# Designing a minibinder against a putative zinc-binding protein

The target is a putative zinc-binding protein from *Pseudodesulfovibrio*.

Target sequence: MAGDPKFAKLIFSCSGCADVGEIADQTARRLTRDGVGRMFCLASMAAGIEKKIKIAQDADKVLVMDGCPLDCASKTLAAADIPWTARLRMTDQGFDKGESPATPERIDLAADIARKAFES

Starting binder: SLSEEARELRRLWKEVVRRLGHVEPPHKRIFERLARKMENGELTVRDVRVLRKLFRVIFMQHGASLKELEEEIERVLDRVMRRVEEREKRAAQ

Folding the sequences together gives this model.
């Protein structure tokens, strides 16, 4: 029951290359530790791992968090036919690329925003 | 073929977009890809599940009362699912 994909709350993030991408990644890990959802592997979606794609397609809720307007995480999910229930882009939340080191304060703020978007 | 159902679903998609004003471009791309698979006879049972999920998340995100439209979509997808399931059973023999 608890492991059934139809009850899963999955979180995907940008790879974390840029500072705003790191904020997205660290936020996903923070929400996982807090029990809001489970961070899922974005790379497995891009690699075409069918078993994991089916889990993501069947999930109850999907949150996707991109760092910047390139929307790499969102584009990756869409290419694998995985709809999401909530999407955030860190640069839309007041974090400027190149100016937003992933400090604990910024991750706290991003996690509050993401939790509200995911639970609404 | 599922050409009639694909035409119905595309009409319903256009009405959803018209009433909501917008749909996220990546979700539109998912719809277009699956609609083409339907027209080409390549739609699978999993693809129908994805279509149901796609409409569900779109309706959840917007909160507008689209009950009649949602019911029409569900009726079309039920017909599509039955026909796809039957095709897959025959192919598995």
């Amino acid at each position: 029951m608890a492991g059934d994909p139809k009850f899963a709350k999955l979180i995907f993030s940008c790879s974390g290359c840029a500072d705003v991408g790191e904020i997205a990644d660290q936020t996903a890990r923070r929400l996982t530790r807090d029990g809001v959802g489970r961070m899922f592997c974005l790379a497995s979606m891009a690699a075409g791992i069918e078993k994991k794609i089916k889990i993501a397609q069947d999930a109850d809720k999907v949150l996707v968090m991109d760092g910047c307007p390139l929307d790499c995480a969102s584009k990756t999910l869409a290419a694998a036919d995985i709809p999401w229930t909530a999407r955030l882009r860190m640069t839309d939340q007041g974090f400027d690329k190149g100016e937003s080191p992933a400090t604990p304060e910024r991750i706290d703020l991003a996690a509050d925003i993401a939790r509200k978007a995911f639970e609404s | 073929s599922l050409s009639e159902e694909a035409r119905e679903l595309r009409r319903l998609w256009k009405e959803v977009v018209r009433r909501l004003g917008h749909v996220e471009p990546p979700h539109k791309r998912i719809f277009e890809r699956l609609a083409r698979k339907m027209e080409n006879g390549e739609l699978t049972v999993r693809d129908v599940r994805v279509l149901r999920k796609l409409f569900r998340v779109i309706f959840m995100q917007h909160g507008a009362s689209l009950k009649e439209l949602e019911e029409e979509i569900e009726r079309v997808l039920d017909r599509v699912m039955r026909r796809v399931e039957e095709r897959e059973k025959r192919a598995a023999q």

Every structure and binding outcome here is a computed prediction, and nothing has been measured.

## Step 1: P26V

Due to P26V, the predicted interaction is severely undermined. Binder Pro26, in helix 2, rests against target Trp84. Valine keeps that contact and adds target Ala78, but binder His27 loses its hydrogen bond to the Trp84 backbone, and binder Ile30 leaves target Pro83. The branched side chain may shift the helix. The parent, meaning the best design so far, remains the starting sequence.

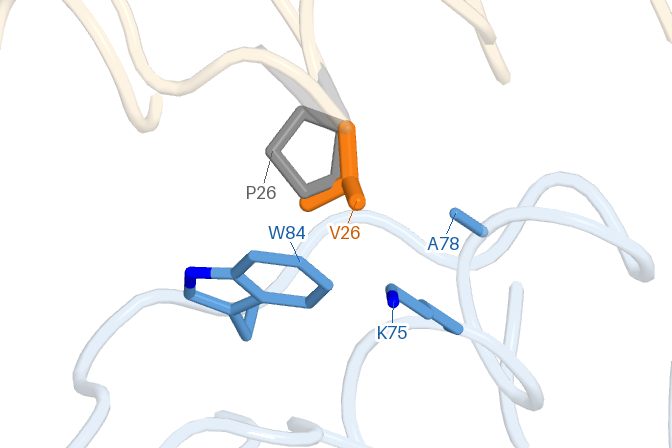
P26V near target Lys75, Ala78 and Trp84, with the old side chain in gray, the new one in orange and target residues in blue. Throughout, dashed lines are the polar contacts of just the one model drawn; the text follows the consensus of the predictions, so the two can differ.

## Step 2: M60F

Computed against the parent, M60F is about flat for binding. Binder Met60, in helix 3, has no consistent partner. Phenylalanine reaches target Ser120, while binder Lys53 slips off target Pro83. A small polar serine probably offers an aromatic ring little to bury, and the parent stays.

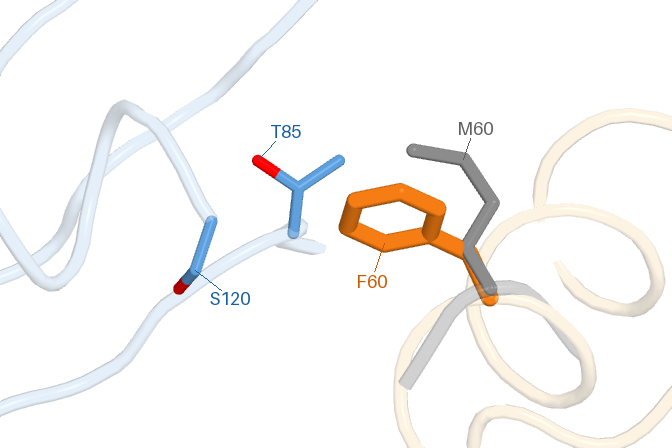
M60F with target Thr85 and Ser120.

## Step 3: L34H/L54W

In the predictions, L34H/L54W appears to compromise binding badly. In the parent, binder Leu34 in helix 2 only grazes target Asp81, and Leu54 in helix 3 lies against target Pro83. The variant cannot be placed reliably on the target. Tryptophan may crowd the proline, or the more polar histidine may disturb the binder's own packing. Both swaps are dropped.

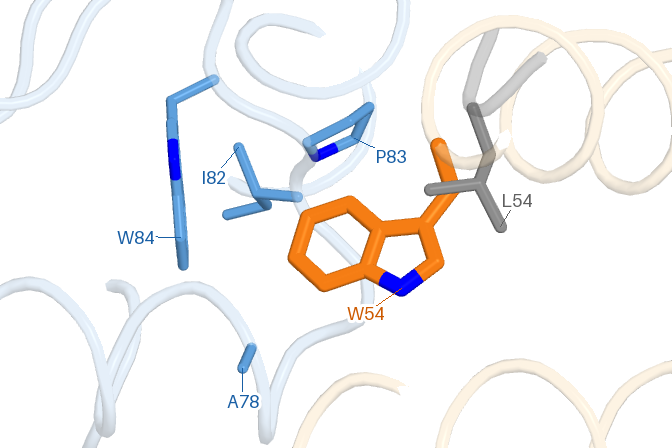
L54W with target Ala78, Ile82, Pro83 and Trp84.

## Step 4: K53M

K53M is expected to weaken binding greatly. From helix 3, binder Lys53 leans on target Pro83 and hydrogen-bonds to the backbone of target Ala59. Methionine touches target Ala56, Gln57, Ile82 and Pro83 but cannot donate that bond, and binder Arg46 also lets go of Gln57. Extra nonpolar contact seems a poor substitute for these polar links, so lysine stays.

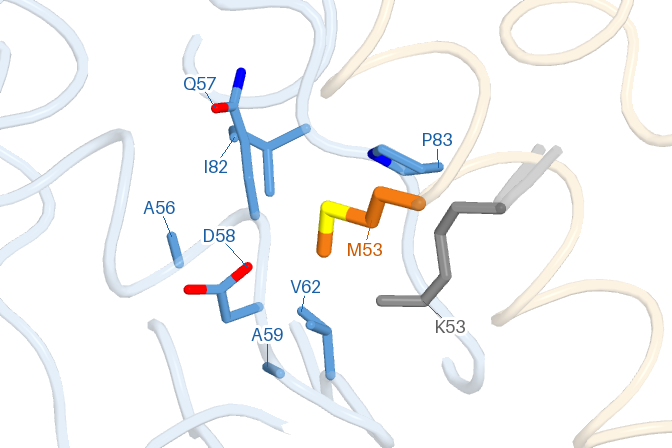
K53M among target Ala56, Gln57, Ala59, Ile82 and Pro83.

## Step 5: R33Y

Due to R33Y, the modelled interaction is heavily undermined. Binder Arg33, in helix 2, forms a salt bridge with target Asp81 and a hydrogen bond to the backbone of target Ala78. Tyrosine merely lies against Asp81, and binder Val50 loses touch with target Pro83. The likely cost is the loss of a positive donor suited to both a carboxylate and a backbone carbonyl. The parent is kept.

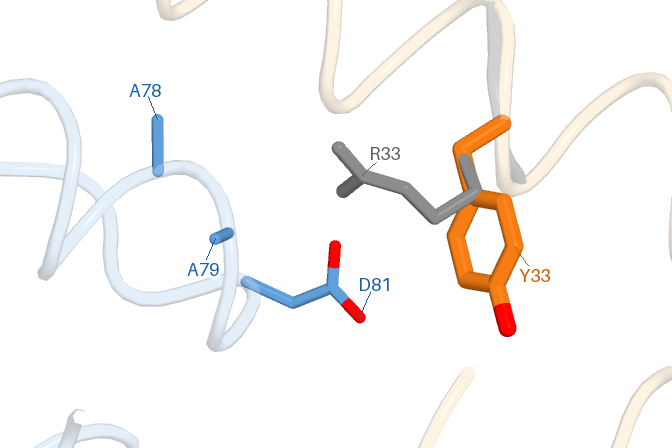
R33Y with target Ala78, Ala79 and Asp81.

## Step 6: E24I/I30K

Compared with the parent, E24I/I30K computes as strongly negative for binding. Binder Glu24, in a loop, packs against and hydrogen-bonds to target Trp84 and pairs with target Arg87. Binder Ile30, in helix 2, covers target Ala78, Asp81 and Pro83. No dependable binding arrangement emerges for the variant. Removing a salt bridge or putting charge on a largely nonpolar patch could each explain this, and neither swap is retained.

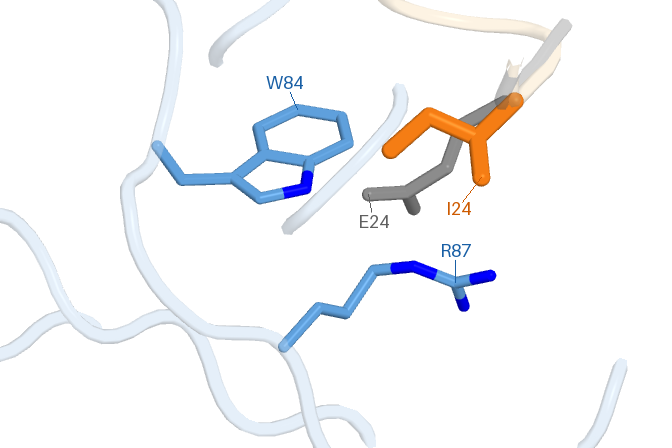
E24I overlaid on the parent's pose, beside target Trp84 and Arg87.

## Step 7: H27L/R33L

By the calculations, H27L/R33L appears to compromise binding severely. Binder His27, in helix 2, sits against target Pro83 and Trp84 and hydrogen-bonds to the Trp84 backbone. Leucine side chains can supply neither that bond nor the polar links of binder Arg33, which plausibly explains why the variant's placement is uncertain. The blame cannot be divided, and the parent stands.

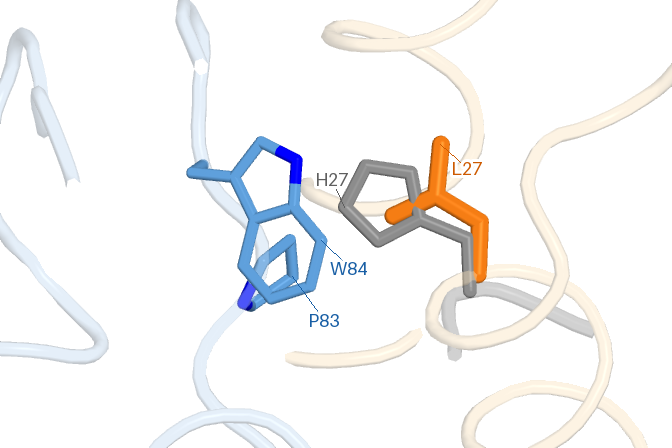
H27L superimposed on the parent's pose, with target Pro83 and Trp84.

## Step 8: P26L/L43A

P26L/L43A is expected to improve binding. Where binder Pro26 touched only target Trp84, leucine also spreads across Ser74, Lys75 and Ala78 on a target helix. Binder position 43, in a loop, has no lasting contact before or after. The gain comes even though binder Arg46 releases target Gln57 and binder Val57 leaves Trp84.

Leucine is longer than valine and branches farther from the backbone, so it may fill this space without displacing its neighbours. That makes it the likelier contributor, although neither swap is tested alone. This variant becomes the parent.

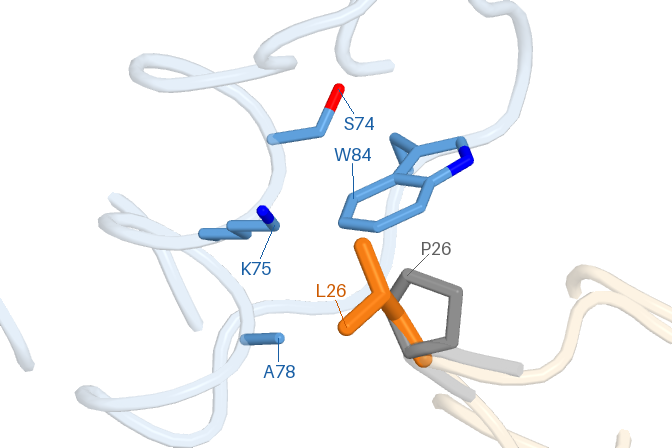
P26L with target Ser74, Lys75, Ala78 and Trp84.

## Step 9: V50Q/K53R

Due to V50Q/K53R, the predicted interaction is sharply undermined. In helix 3 of the parent, Val50 nestles against target Gln57, Asp81 and Pro83, and Lys53 bonds to the target's Ala59 backbone. The variant finds no convincing fit. Glutamine may be too long and polar for the valine's place, or arginine may keep the charge but miss the geometry. Both are discarded.

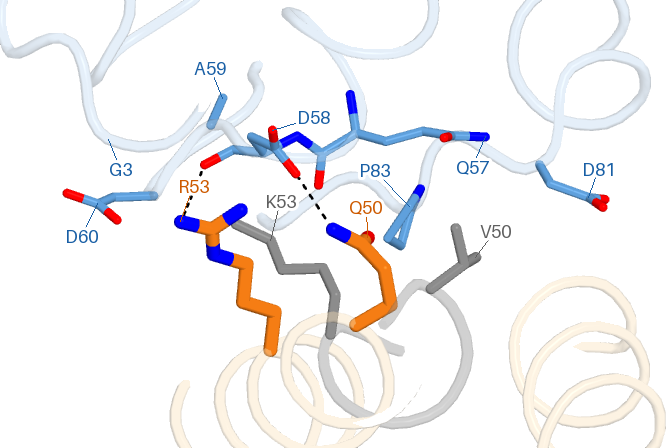
V50Q/K53R near target Gln57, Asp58, Ala59, Asp81 and Pro83.

## Step 10: R33I

Computed against the parent, R33I is very negative for binding. Isoleucine only brushes target Asp81, giving up the salt bridge and the bond to the target's Ala78 backbone. An aromatic and an aliphatic replacement have now each fared badly alone, suggesting that this position depends on arginine's charge and reach. Binder Arg33 is retained.

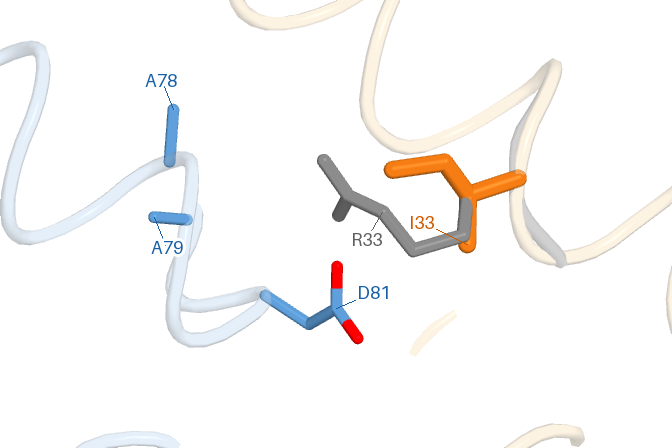
R33I beside target Ala78, Ala79 and Asp81.

## Step 11: I30V/R33L

In the models, I30V/R33L appears to compromise binding markedly. Binder Ile30 now contacts target Ala78 and Asp81, and valine offers less surface to cover them. The variant has no trustworthy pose, but losing binder Arg33 could account for that by itself, so we learn little about valine. The parent is unchanged.

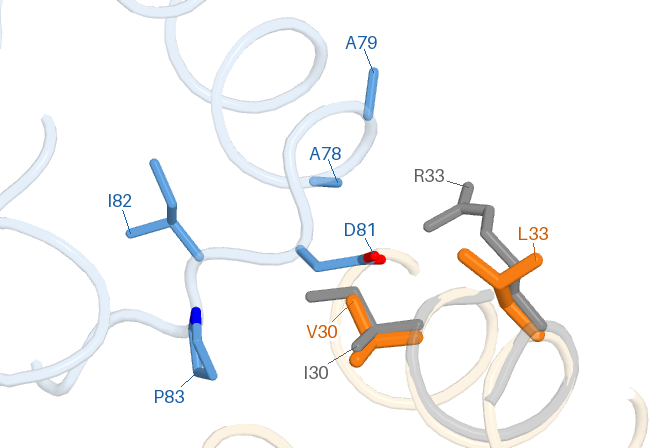
I30V/R33L placed on the parent's pose, with target Ala78, Asp81 and Pro83.

## Step 12: I30H/R33W

I30H/R33W is expected to weaken binding substantially. Rings replace both helix 2 side chains that face target Ala78 and Asp81, and the complex cannot be modelled with confidence. Tryptophan can donate a hydrogen bond but has no charge to pair with the aspartate. That may be explanation enough, leaving histidine's role unresolved. Neither swap carries forward.

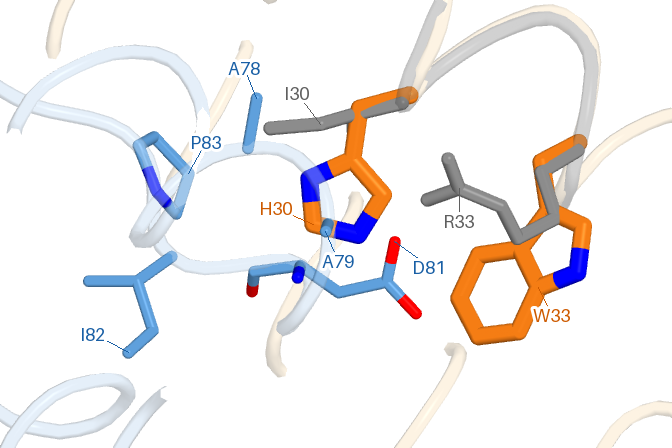
I30H/R33W overlaid on the parent's pose, near target Ala78, Asp81 and Pro83.

## Step 13: V50Y

Due to V50Y, the computed interaction is greatly undermined. Binder Val50 fits among target Gln57, Asp81 and Pro83, whereas the tyrosine variant has no well-defined placement. This swap stands alone, so it implicates position 50 directly. The space probably takes only a compact side chain, which would also fit the glutamine result in step 9. Valine stays.

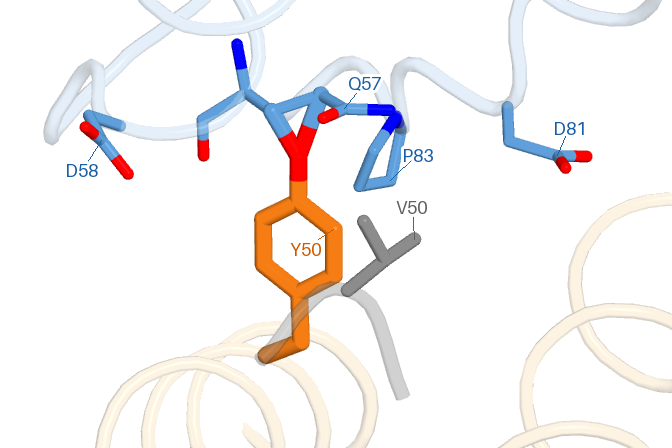
V50Y among target Gln57, Asp58, Asp81 and Pro83.

## Step 14: D47Q

Set against the parent, D47Q computes as positive for binding. Binder Asp47, in helix 3, holds a negative charge close to target Asp81. Neutral glutamine makes no persistent target contact, so the benefit probably comes from relieving repulsion. Farther along the helix, binder Gln61 moves its hydrogen bond from the backbone of target Thr85 to that of Trp84. This variant becomes the parent.

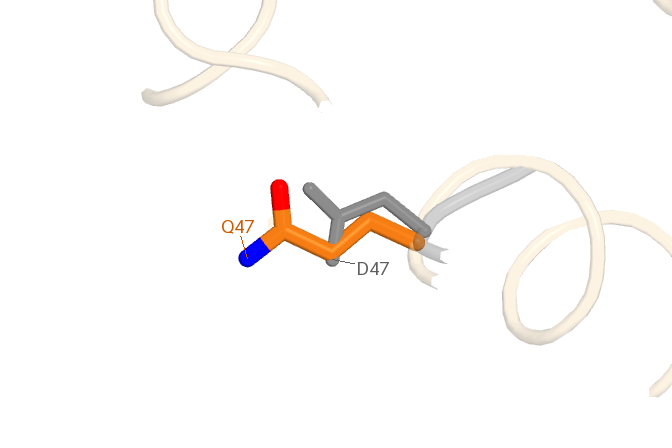
D47Q, with no target residue near enough to be drawn.

## Step 15: K53L/V57L

According to the predictions, K53L/V57L appears to compromise binding heavily. In this parent, Lys53 bonds to the backbone of target Gln57 and Ala59 and rests on Pro83, while binder Val57, also in helix 3, touches target Thr85. The variant's position on the target is unresolved. Like methionine, leucine at 53 lacks a side-chain donor, though added bulk at 57 may also matter. The parent is kept.

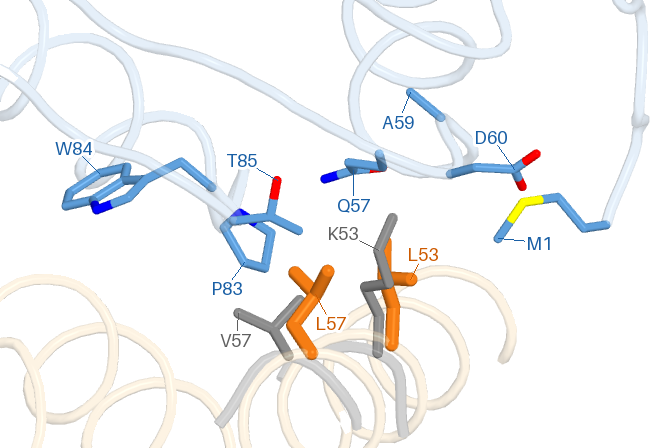
K53L/V57L superimposed on the parent's pose, with target Gln57, Ala59, Pro83 and Thr85.

## Step 16: R82A

R82A is expected to leave binding essentially as it is. Binder position 82 lies in helix 4 and has no regular target contact as either arginine or alanine, which likely explains the indifference. The swap is not adopted.

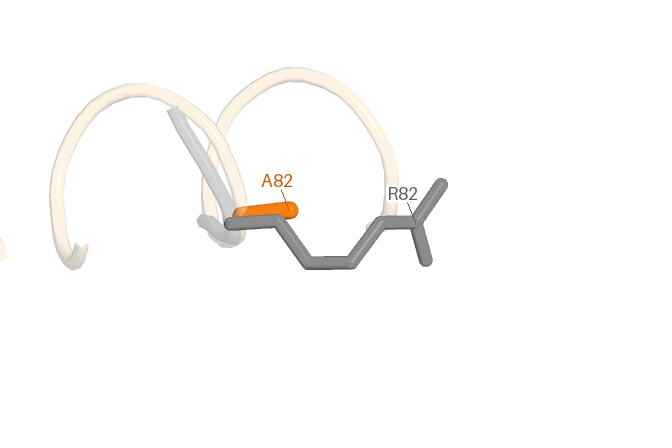
R82A, with no target residue close enough to show.

## What this target wants from a binder

The best design is the one from step 14, carrying P26L, L43A and D47Q. It is predicted to bind far better than the starting design, with a confidently modelled interface.

Final binder: SLSEEARELRRLWKEVVRRLGHVEPLHKRIFERLARKMENGEATVRQVRVLRKLFRVIFMQHGASLKELEEEIERVLDRVMRRVEEREKRAAQ

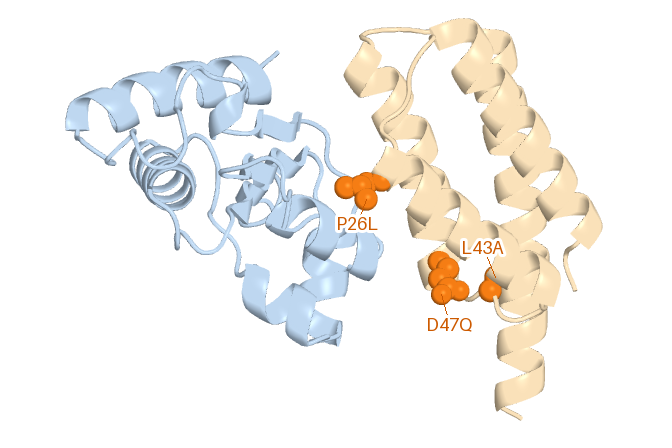
The final complex, with the target in pale blue, the binder in pale orange and the side chains that differ from the start as orange spheres.

The predictions favor well-fitted nonpolar side chains from binder helices 2 and 3 around the target's Asp81 to Thr85 loop and the helix before it. Binder Leu26 spans target Ser74, Lys75, Ala78 and Trp84, and binder Ile30 covers Ala78 and Asp81. A compact Val50 and Leu54 meet target Pro83, while binder Val57 and Met60 lie against Thr85.

They also favor polar groups around that packing. The best-supported are binder Arg33, for target Asp81 and the Ala78 backbone, and binder Lys53, for the backbone of target Gln57 and Ala59. Binder His27 and Gln61 bond to the target's Trp84 backbone, Glu24 pairs with target Arg87, and Arg46 and Arg49 pair with target Asp58, though none of these is tested alone.

The changes to avoid, on these predictions, are uncharged replacements at binder positions 33 and 53, a bulky ring at 50 and valine at 26. Position 47 is better neutral than negative, probably because target Asp81 is nearby. Added contact appears not to compensate when it costs a well-placed hydrogen bond or salt bridge.